Designing a nanobody against an RNA phosphodiesterase

The target is RNA 2',3'-cyclic phosphodiesterase from Methylomonas, or possibly one domain of it.

Target sequence: MKRLFFALWPDQNTRQQCQQVIQSLPGQGKPVVANNLHVTLVFLGNIDQARQIAITKAANTIDIQPMRLIFNHLNFWKKPAVVCLVAEQVDPAVSNLVAQLSMSARQLGIELDDRPYKPHITLLRKAKSQVNIDFNPIHWQSNSFCLVESCSTTSGVEYRVIERWTMPD

Starting nanobody sequence: EVQLVESGGGLVQTGDSLRLSCAASGSTSSISLMAWFRQAPGKQRELVARVSRSGKTYYADFAKVRFTISRDTAKQTVYLQMSSLRPEDTAVYYCAVVANARFYWGQGTQVTVSS

The two are predicted to dock like this:
């Protein structure tokens, strides 16, 4: 069993911009380390090897389009206790990818969250309150998506990219 | 705003072939994926096959050998060619598409395979 999710994985420039926003935040909570910054597409949960192989084959059948994201707000979400960068407008290419991945997962008997999809990058964990700072909106175009394993370690959560799907040239 | 119209179902005998068709109309330029599902009496709806805009296909295990999905982009139509039909293939077959981050379903077409 592996704890898996599909994600968009920020390039170095986008990652550096996220780190600049983190550095501007008030000293509360635990900053997400640079290597852990990502946009979750679909959380799959604990998945056996047979379902991992099947979901990978299903993902191979998805046509990838450029996915444009503009992160222009910081939101505090109390229940998970996080501060996130959020995109107010969602490129239909992102929403269509999420719908296709969700369809594939449900066909394999994976229970998924029914809440509306909101693309976000978590910047702080164990956060206590909303943060209001000015920052330049982060523009990012992703041409790929990943299957990622979430690994618990003694020092926290580590993410390992297992598979990547990239738009053909 | 996608409308789906299935056709091609009916009563056939074991070993026969059938071709199902599903024509999409409306906002069809947003369709990313077209699929066939089926639902036998008393069972859950299950995937048969799907095809992407570029022609990439995925089949359920029971369908890999006997069924072929194809797509005519000019007509915005998806087909399911079913061969060597068996009584266990008896079901309502539904067309489905993903467009604008939503699933759209057809009304279904009955396929009945007699021994």
């Amino acid at each position: 069993m592996k704890r898996l999710f599909f994600a968009l994985w920020p390039d170095q420039n986008t990652r550096q911009q996220c780190q600049q926003v983190i550095q501007s935040l008030p000293g509360q909570g635990k900053p997400v380390v640079a290597n852990n910054l990502h946009v979750t597409l679909v959380f799959l949960g604990n998945i056996d090897q047979a379902r991992q192989i099947a979901i990978t084959k299903a993902a191979n059948t998805i046509d990838i389009q450029p996915m444009r994201l503009i992160f222009n707000h910081l939101n505090f979400w109390k229940k998970p206790a996080v501060v996130c960068l959020v995109a107010e407008q969602v490129d239909p290419a992102v929403s269509n990818l999420v719908a296709q991945l969700s369809m594939s997962a449900r066909q394999l008997g994976i229970e998924l969250d029914d809440r509306p999809y909101k693309p976000h990058i978590t910047l702080l964990r164990k956060a206590k309150s909303q943060v209001n700072i000015d920052f330049n909106p982060i523009h990012w175009q992703s041409n790929s998506f990943c299957l990622v394993e979430s690994c618990s370690t003694t020092s926290g959560v580590e993410y390992r990219v297992i598979e990547r799907w990239t738009m053909p040239d | 705003e996608v409308q789906l119209v299935e056709s091609g179902g009916g009563l056939v005998q074991t070993g026969d072939s059938l071709r199902l068709s599903c024509a999409a109309s409306g906002s069809t330029s947003s369709i990313s994926l077209m699929a066939w599902f089926r639902q036998a009496p008393g069972k859950q709806r299950e995937l048969v096959a799907r095809v992407s805009r570029s022609g990439k296909t995925y089949y359920a295990d029971f369908a890999k050998v006997r069924f072929t999905i194809s797509r005519d982009t000019a007509k915005q139509t998806v087909y399911l060619q079913m061969s060597s039909l068996r009584p266990e293939d008896t079901a309502v077959y539904y067309c489905a598409v993903v467009a604008n981050a939503r699933f759209y379903w057809g009304q279904g077409t009955q396929v009945t395979v007699s021994s």

The site is mostly helical, comprising the target's Lys57, Ala58, Asn60 and Thr61, loop residues Ile62 and Asp63, and a stretch from Ser95 to Gln107. Numbering is sequential along each chain, without an antibody scheme. Every structure and binding effect here is computed rather than measured. Each trial makes replacements in the incumbent, the best binder so far, and is compared with it.

Trial 1. Is binding impaired by Y58R? Prediction: yes, impaired. The binder's Tyr58, in CDR2, rests against the target's Lys57, Ala58 and Thr61. With arginine, no reliable pose emerges. A positive charge beside target Lys57 may be unwelcome.

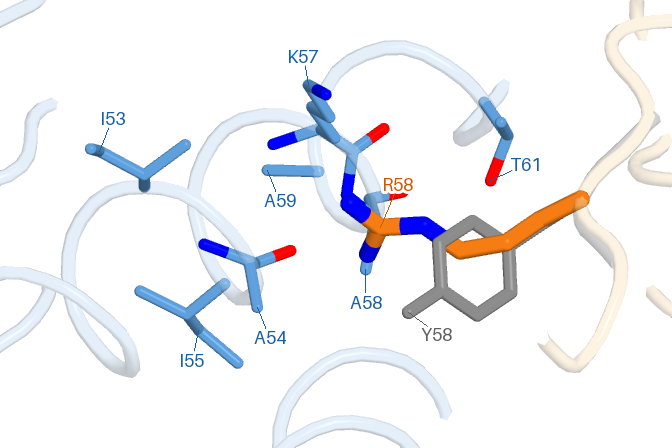
Y58R, overlaid on the earlier pose near target Lys57, Ala58 and Thr61, with the old side chain gray, the new orange and the target blue. Throughout, dashed lines are the polar contacts of just the one model drawn; the text counts only contacts that most of the models share.

Trial 2. Is the S52N+F103V variant an upgrade or a downgrade? Prediction: a downgrade. The binder's Ser52 (CDR2) hydrogen-bonds to target Asp63, and its Phe103 (CDR3) lies against target Met103. The variant cannot be placed confidently, and either replacement could be responsible.

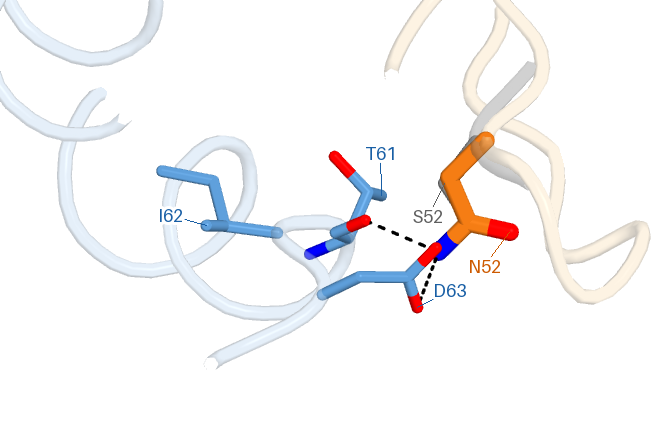
S52N beside target Thr61, Ile62 and Asp63.

Trial 3. What is the verdict on S52I+F103R: a help, a hindrance or neither? Prediction: a hindrance. The pose is again uncertain. Isoleucine lacks the hydroxyl that binds target Asp63, while arginine brings positive charge toward target Met103 and nearby Arg106. Both are plausible costs.

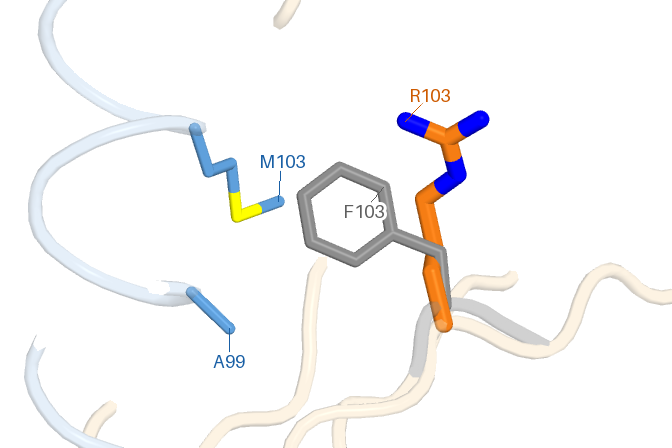
F103R, overlaid on the earlier pose near target Ala99 and Met103.

Trial 4. Does K56Y+A101N bring stronger binding than the incumbent's? Prediction: no, binding weakens. The binder's Lys56 (CDR2) touches target Thr61 and forms a salt bridge with Asp63. Its Ala101 (CDR3) touches target Ser95 and makes a backbone hydrogen bond to Asn96. Tyrosine cannot keep the salt bridge, but without a dependable pose or separate trials, the cause stays open.

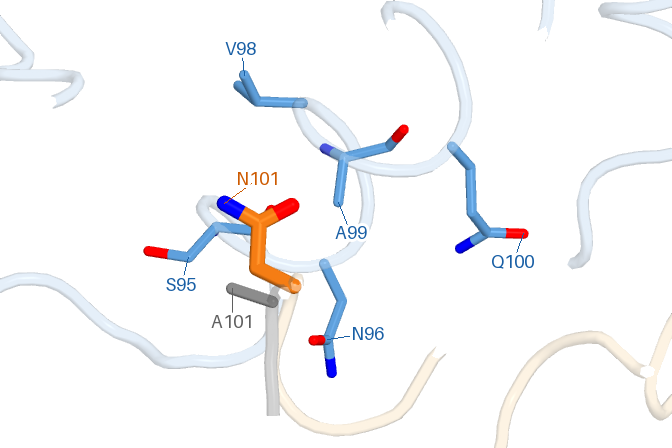
A101N, overlaid on the earlier pose near target Ser95, Asn96 and Ala99.

Trial 5. Does the nanobody bind better with F103G? Prediction: no, worse. Glycine removes the ring that covers target Met103, and the model finds no convincing pose. That packing probably matters, though extra backbone flexibility could also hurt.

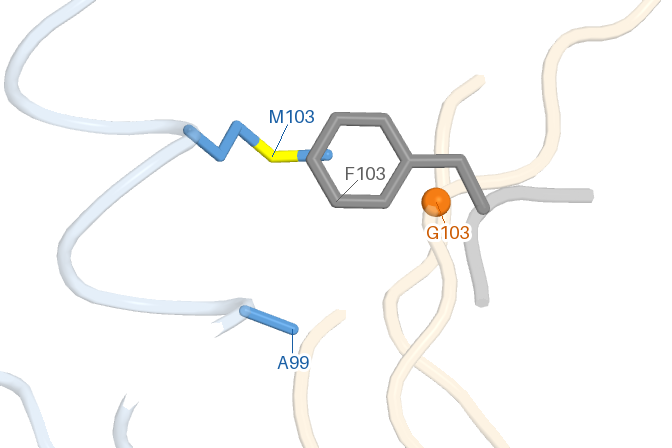
F103G beside target Ala99 and Met103.

Trial 6. Is S32G+K56D positive, negative or null for affinity? Prediction: negative, most likely. The binder's Ser32 (CDR1) hydrogen-bonds to target Gln100, and glycine has no hydroxyl to offer. Aspartate at 56 would face the like charge of target Asp63. No trustworthy pose results, and the effects cannot be separated.

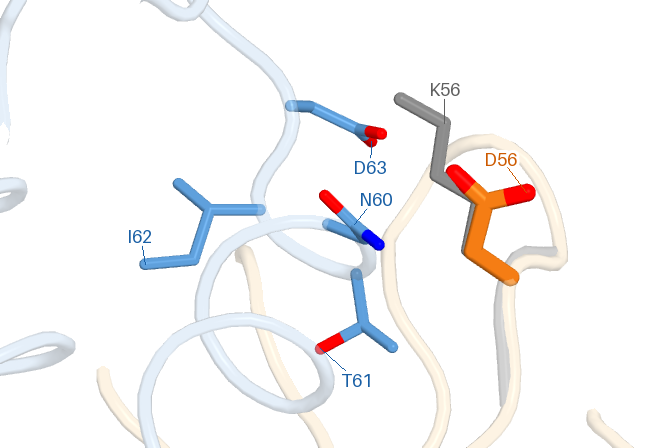
K56D, overlaid on the earlier pose near target Thr61 and Asp63.

Trial 7. Is binding impaired by K56Q? Prediction: yes, impaired. Glutamine is fairly long and polar but neutral, and it leaves the pose unresolved. This lone replacement suggests that lysine's charge pairing with target Asp63 is valuable. The starting design remains the incumbent.

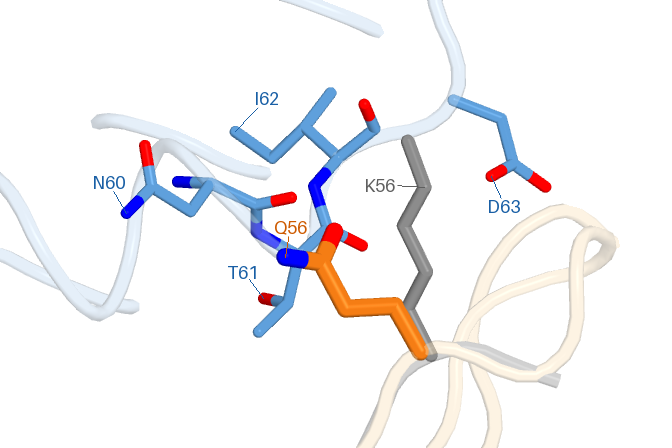
K56Q, overlaid on the earlier pose near target Thr61 and Asp63.

Trial 8. Is the A101G variant an upgrade or a downgrade? Prediction: a large upgrade, and the new incumbent. Glycine keeps the backbone hydrogen bond to target Asn96 but no longer touches Ser95. Elsewhere, binder Phe37 loses its packing with target Gln107, and binder Arg50 with target Ala58. These losses do not explain the gain; perhaps the loop settles more comfortably.

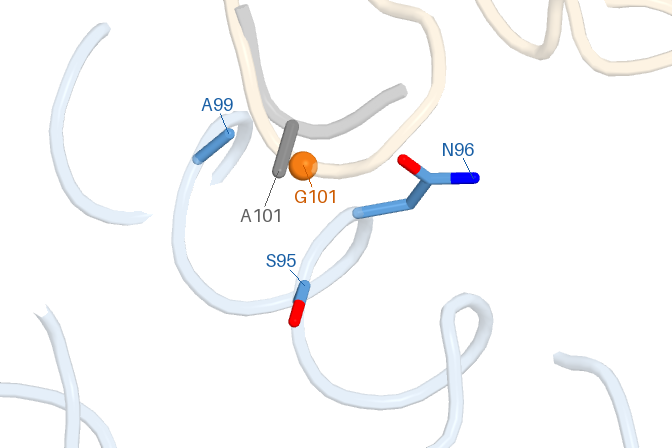
A101G beside target Ser95, Asn96 and Ala99.

Trial 9. Is Y58L+V98I a help, a hindrance or neither? Prediction: a great help, and both replacements carry forward. The incumbent's Tyr58 contacts target Ala58 and Thr61, whereas leucine contacts Lys57 and Ala58. In CDR3, Val98 touches target Asn96 and Gln100, whereas isoleucine touches Ala99 and Gln100. Both aliphatic side chains may fit the helical surface more snugly, but neither can be credited alone.

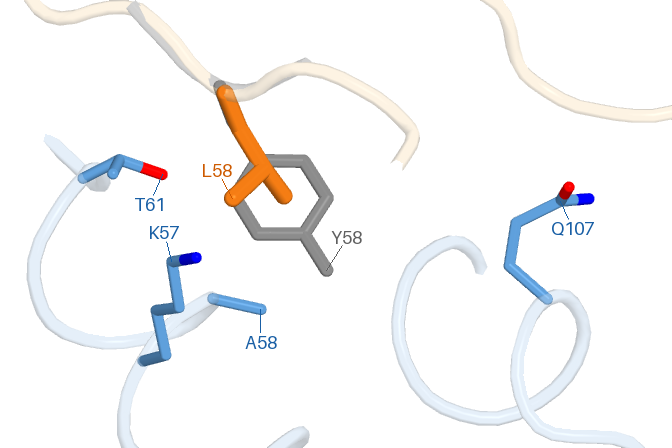
Y58L beside target Lys57, Ala58 and Thr61.

Trial 10. Does K56N+L58Q bring stronger binding than the incumbent's? Prediction: no, binding weakens sharply. Asparagine still touches target Thr61 and hydrogen-bonds to its backbone and to Asp63, but the salt bridge is gone. Glutamine keeps target Ala58 and loses Lys57, while binder Leu33 leaves target Gln100. The new hydrogen bonds apparently cannot offset the combined losses, even though binder Lys64 moves away from the like-charged target Lys57.

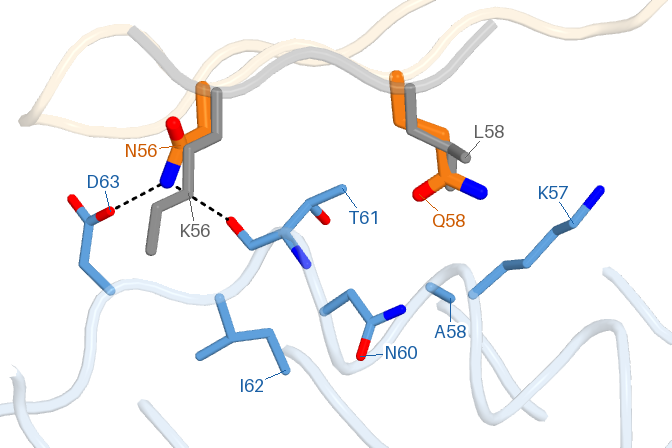
K56N+L58Q beside target Lys57, Ala58, Thr61 and Asp63.

Trial 11. Does the nanobody bind better with G101D? Prediction: no, about the same. Aspartate trades the backbone hydrogen bond to target Asn96 for contact with Ser95. Binder Ser32 switches from packing to hydrogen bonding with Asn96, binder Ile98 reaches target Met103, and binder Leu33 leaves target Gln100. The exchanges seem to cancel, and Gly101 stays.

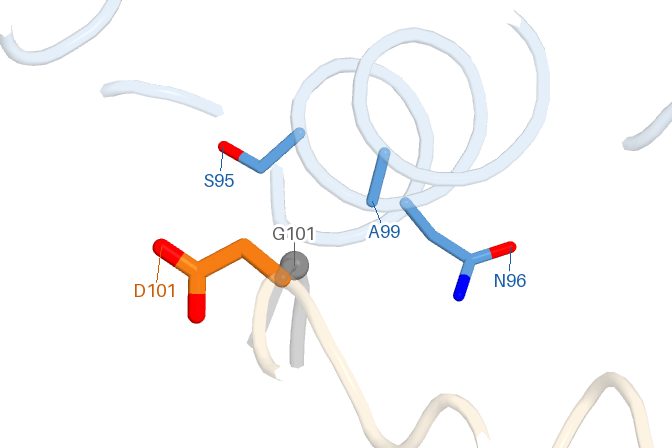
G101D beside target Ser95, Asn96 and Ala99.

Trial 12. Is R50L+G101K positive, negative or null for affinity? Prediction: strongly negative, most likely. The binder's Arg50 (CDR2) hydrogen-bonds to target Thr61, Ser104 and the backbone of Ala58, and touches Met103. Leucine cannot supply those bonds, and no credible pose is found. Lysine, replacing the glycine bonded to target Asn96, may share the blame.

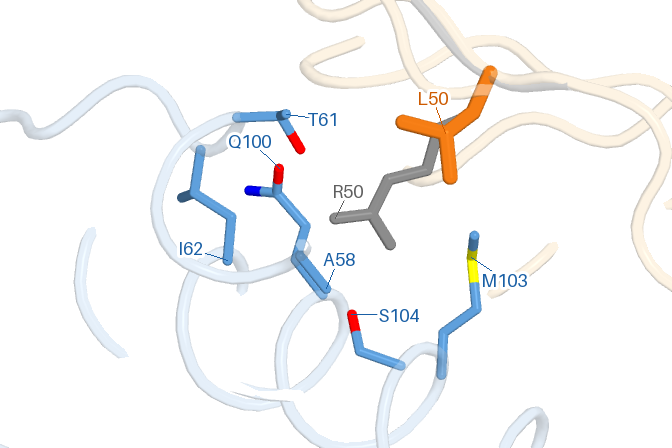
R50L, overlaid on the earlier pose near target Ala58, Thr61, Met103 and Ser104.

Trial 13. Is binding impaired by N100D? Prediction: no, it is preserved. The binder's Asn100 (CDR3) hydrogen-bonds to target Asn96 through its backbone, and aspartate does likewise, which probably explains the tolerance. The incumbent keeps asparagine.

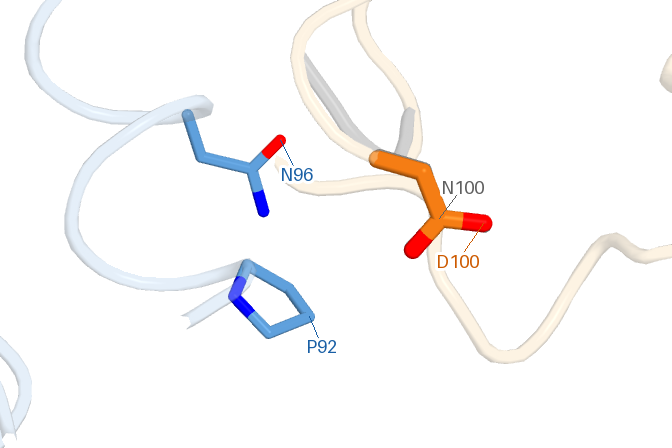
N100D beside target Pro92 and Asn96.

Trial 14. Is the A99P variant an upgrade or a downgrade? Prediction: a downgrade. Alanine and proline at this CDR3 position both only graze target Asn96, but binder Ser32 loses its packing against that residue. Proline's constrained backbone may disturb the neighboring loops.

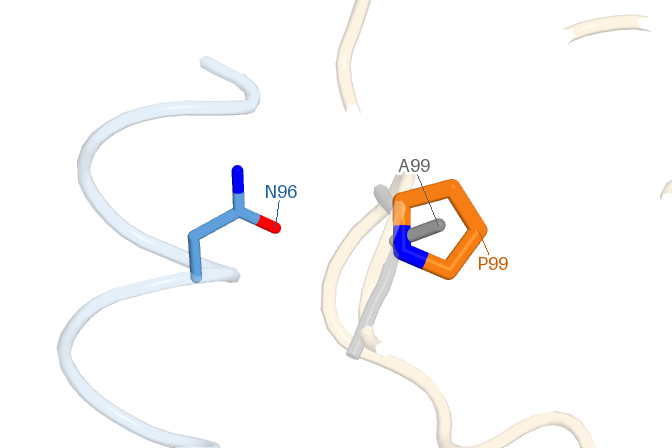
A99P beside target Asn96.

Trial 15. Is L58F+A99S a help, a hindrance or neither? Prediction: a hindrance. Phenylalanine contacts target Ala58 and Thr61, as tyrosine did, giving up leucine's contact with Lys57. Serine, like alanine, just brushes target Asn96. Binder Lys64 moves away from target Lys57, without rescuing the variant. The ring may fit less well, though serine's effect is not isolated.

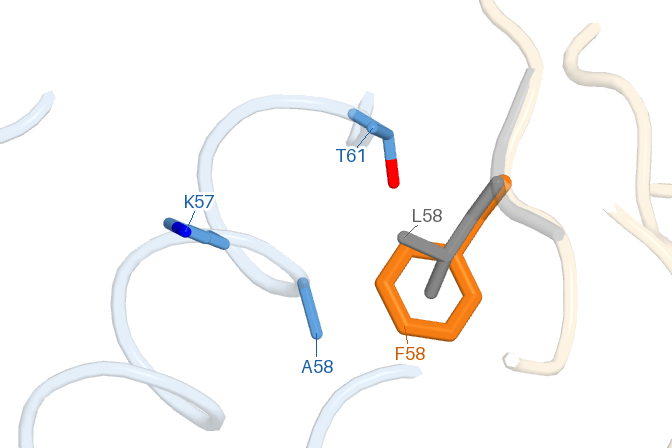
L58F beside target Lys57, Ala58 and Thr61.

Trial 16. Does S32P+F103E bring stronger binding than the incumbent's? Prediction: yes, stronger binding results, and both replacements are kept. Binder Ser32 packs against target Asn96; proline adds Gln100. Glutamate retains phenylalanine's contact with target Met103 and adds a salt bridge to Arg106. Binder Ile98 gains contact with Met103 as binder Leu33 and Arg50 lose it. Charge pairing and proline's packing may both contribute.

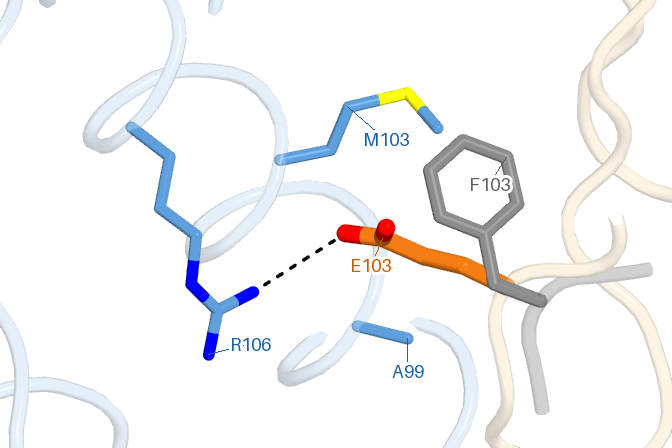
F103E beside target Ala99, Met103 and Arg106.

Trial 17. Does the nanobody bind better with I98R? Prediction: no, far worse. The binder's Ile98 nestles against target Ala99, Gln100 and Met103, and arginine yields no reliable pose. A long, charged side chain probably fits poorly on this largely nonpolar patch near target Arg106.

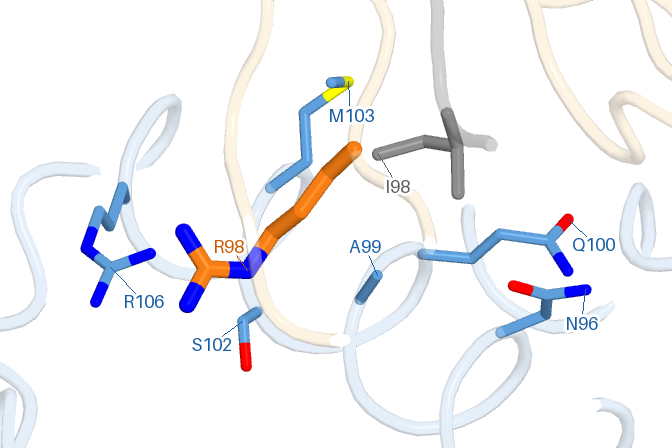
I98R beside target Ala99, Gln100, Met103 and Arg106.

The best design overall comes from trial 16 and carries S32P+Y58L+V98I+A101G+F103E. It is predicted to bind far better than the starting nanobody, with a confidently modelled interface.

Final sequence: EVQLVESGGGLVQTGDSLRLSCAASGSTSSIPLMAWFRQAPGKQRELVARVSRSGKTLYADFAKVRFTISRDTAKQTVYLQMSSLRPEDTAVYYCAVIANGREYWGQGTQVTVSS

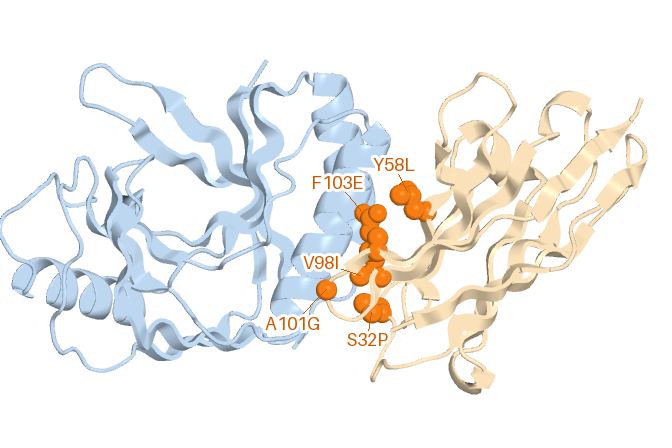
The final complex, with the target pale blue, the binder pale orange and side chains that differ from the start as orange spheres.

The predictions favor a polar CDR2 around target Asp63: a positive Lys56 for the salt bridge, with hydrogen bonds from Ser52, Ser54 and the backbone of Arg53. Binder Arg50 adds hydrogen bonds to target Ala58, Thr61 and Ser104. Aliphatic side chains suit binder position 58, against target Lys57 and Ala58, and position 98, against target Ala99, Gln100 and Met103. Framework Phe37 and Leu47 cover target Met103 and Gln107.

Near target Asn96, they favor glycine or aspartate at binder position 101 and accept asparagine or aspartate at 100. Proline at 32 and glutamate at 103, which reaches target Met103 and Arg106, are favored as a pair. The changes to avoid, on these predictions, are removing the charge at 56, arginine at 58 or 98, proline at 99 and glycine at 103. Replacing Arg50 or Ser52 also looks risky, although neither is tested alone.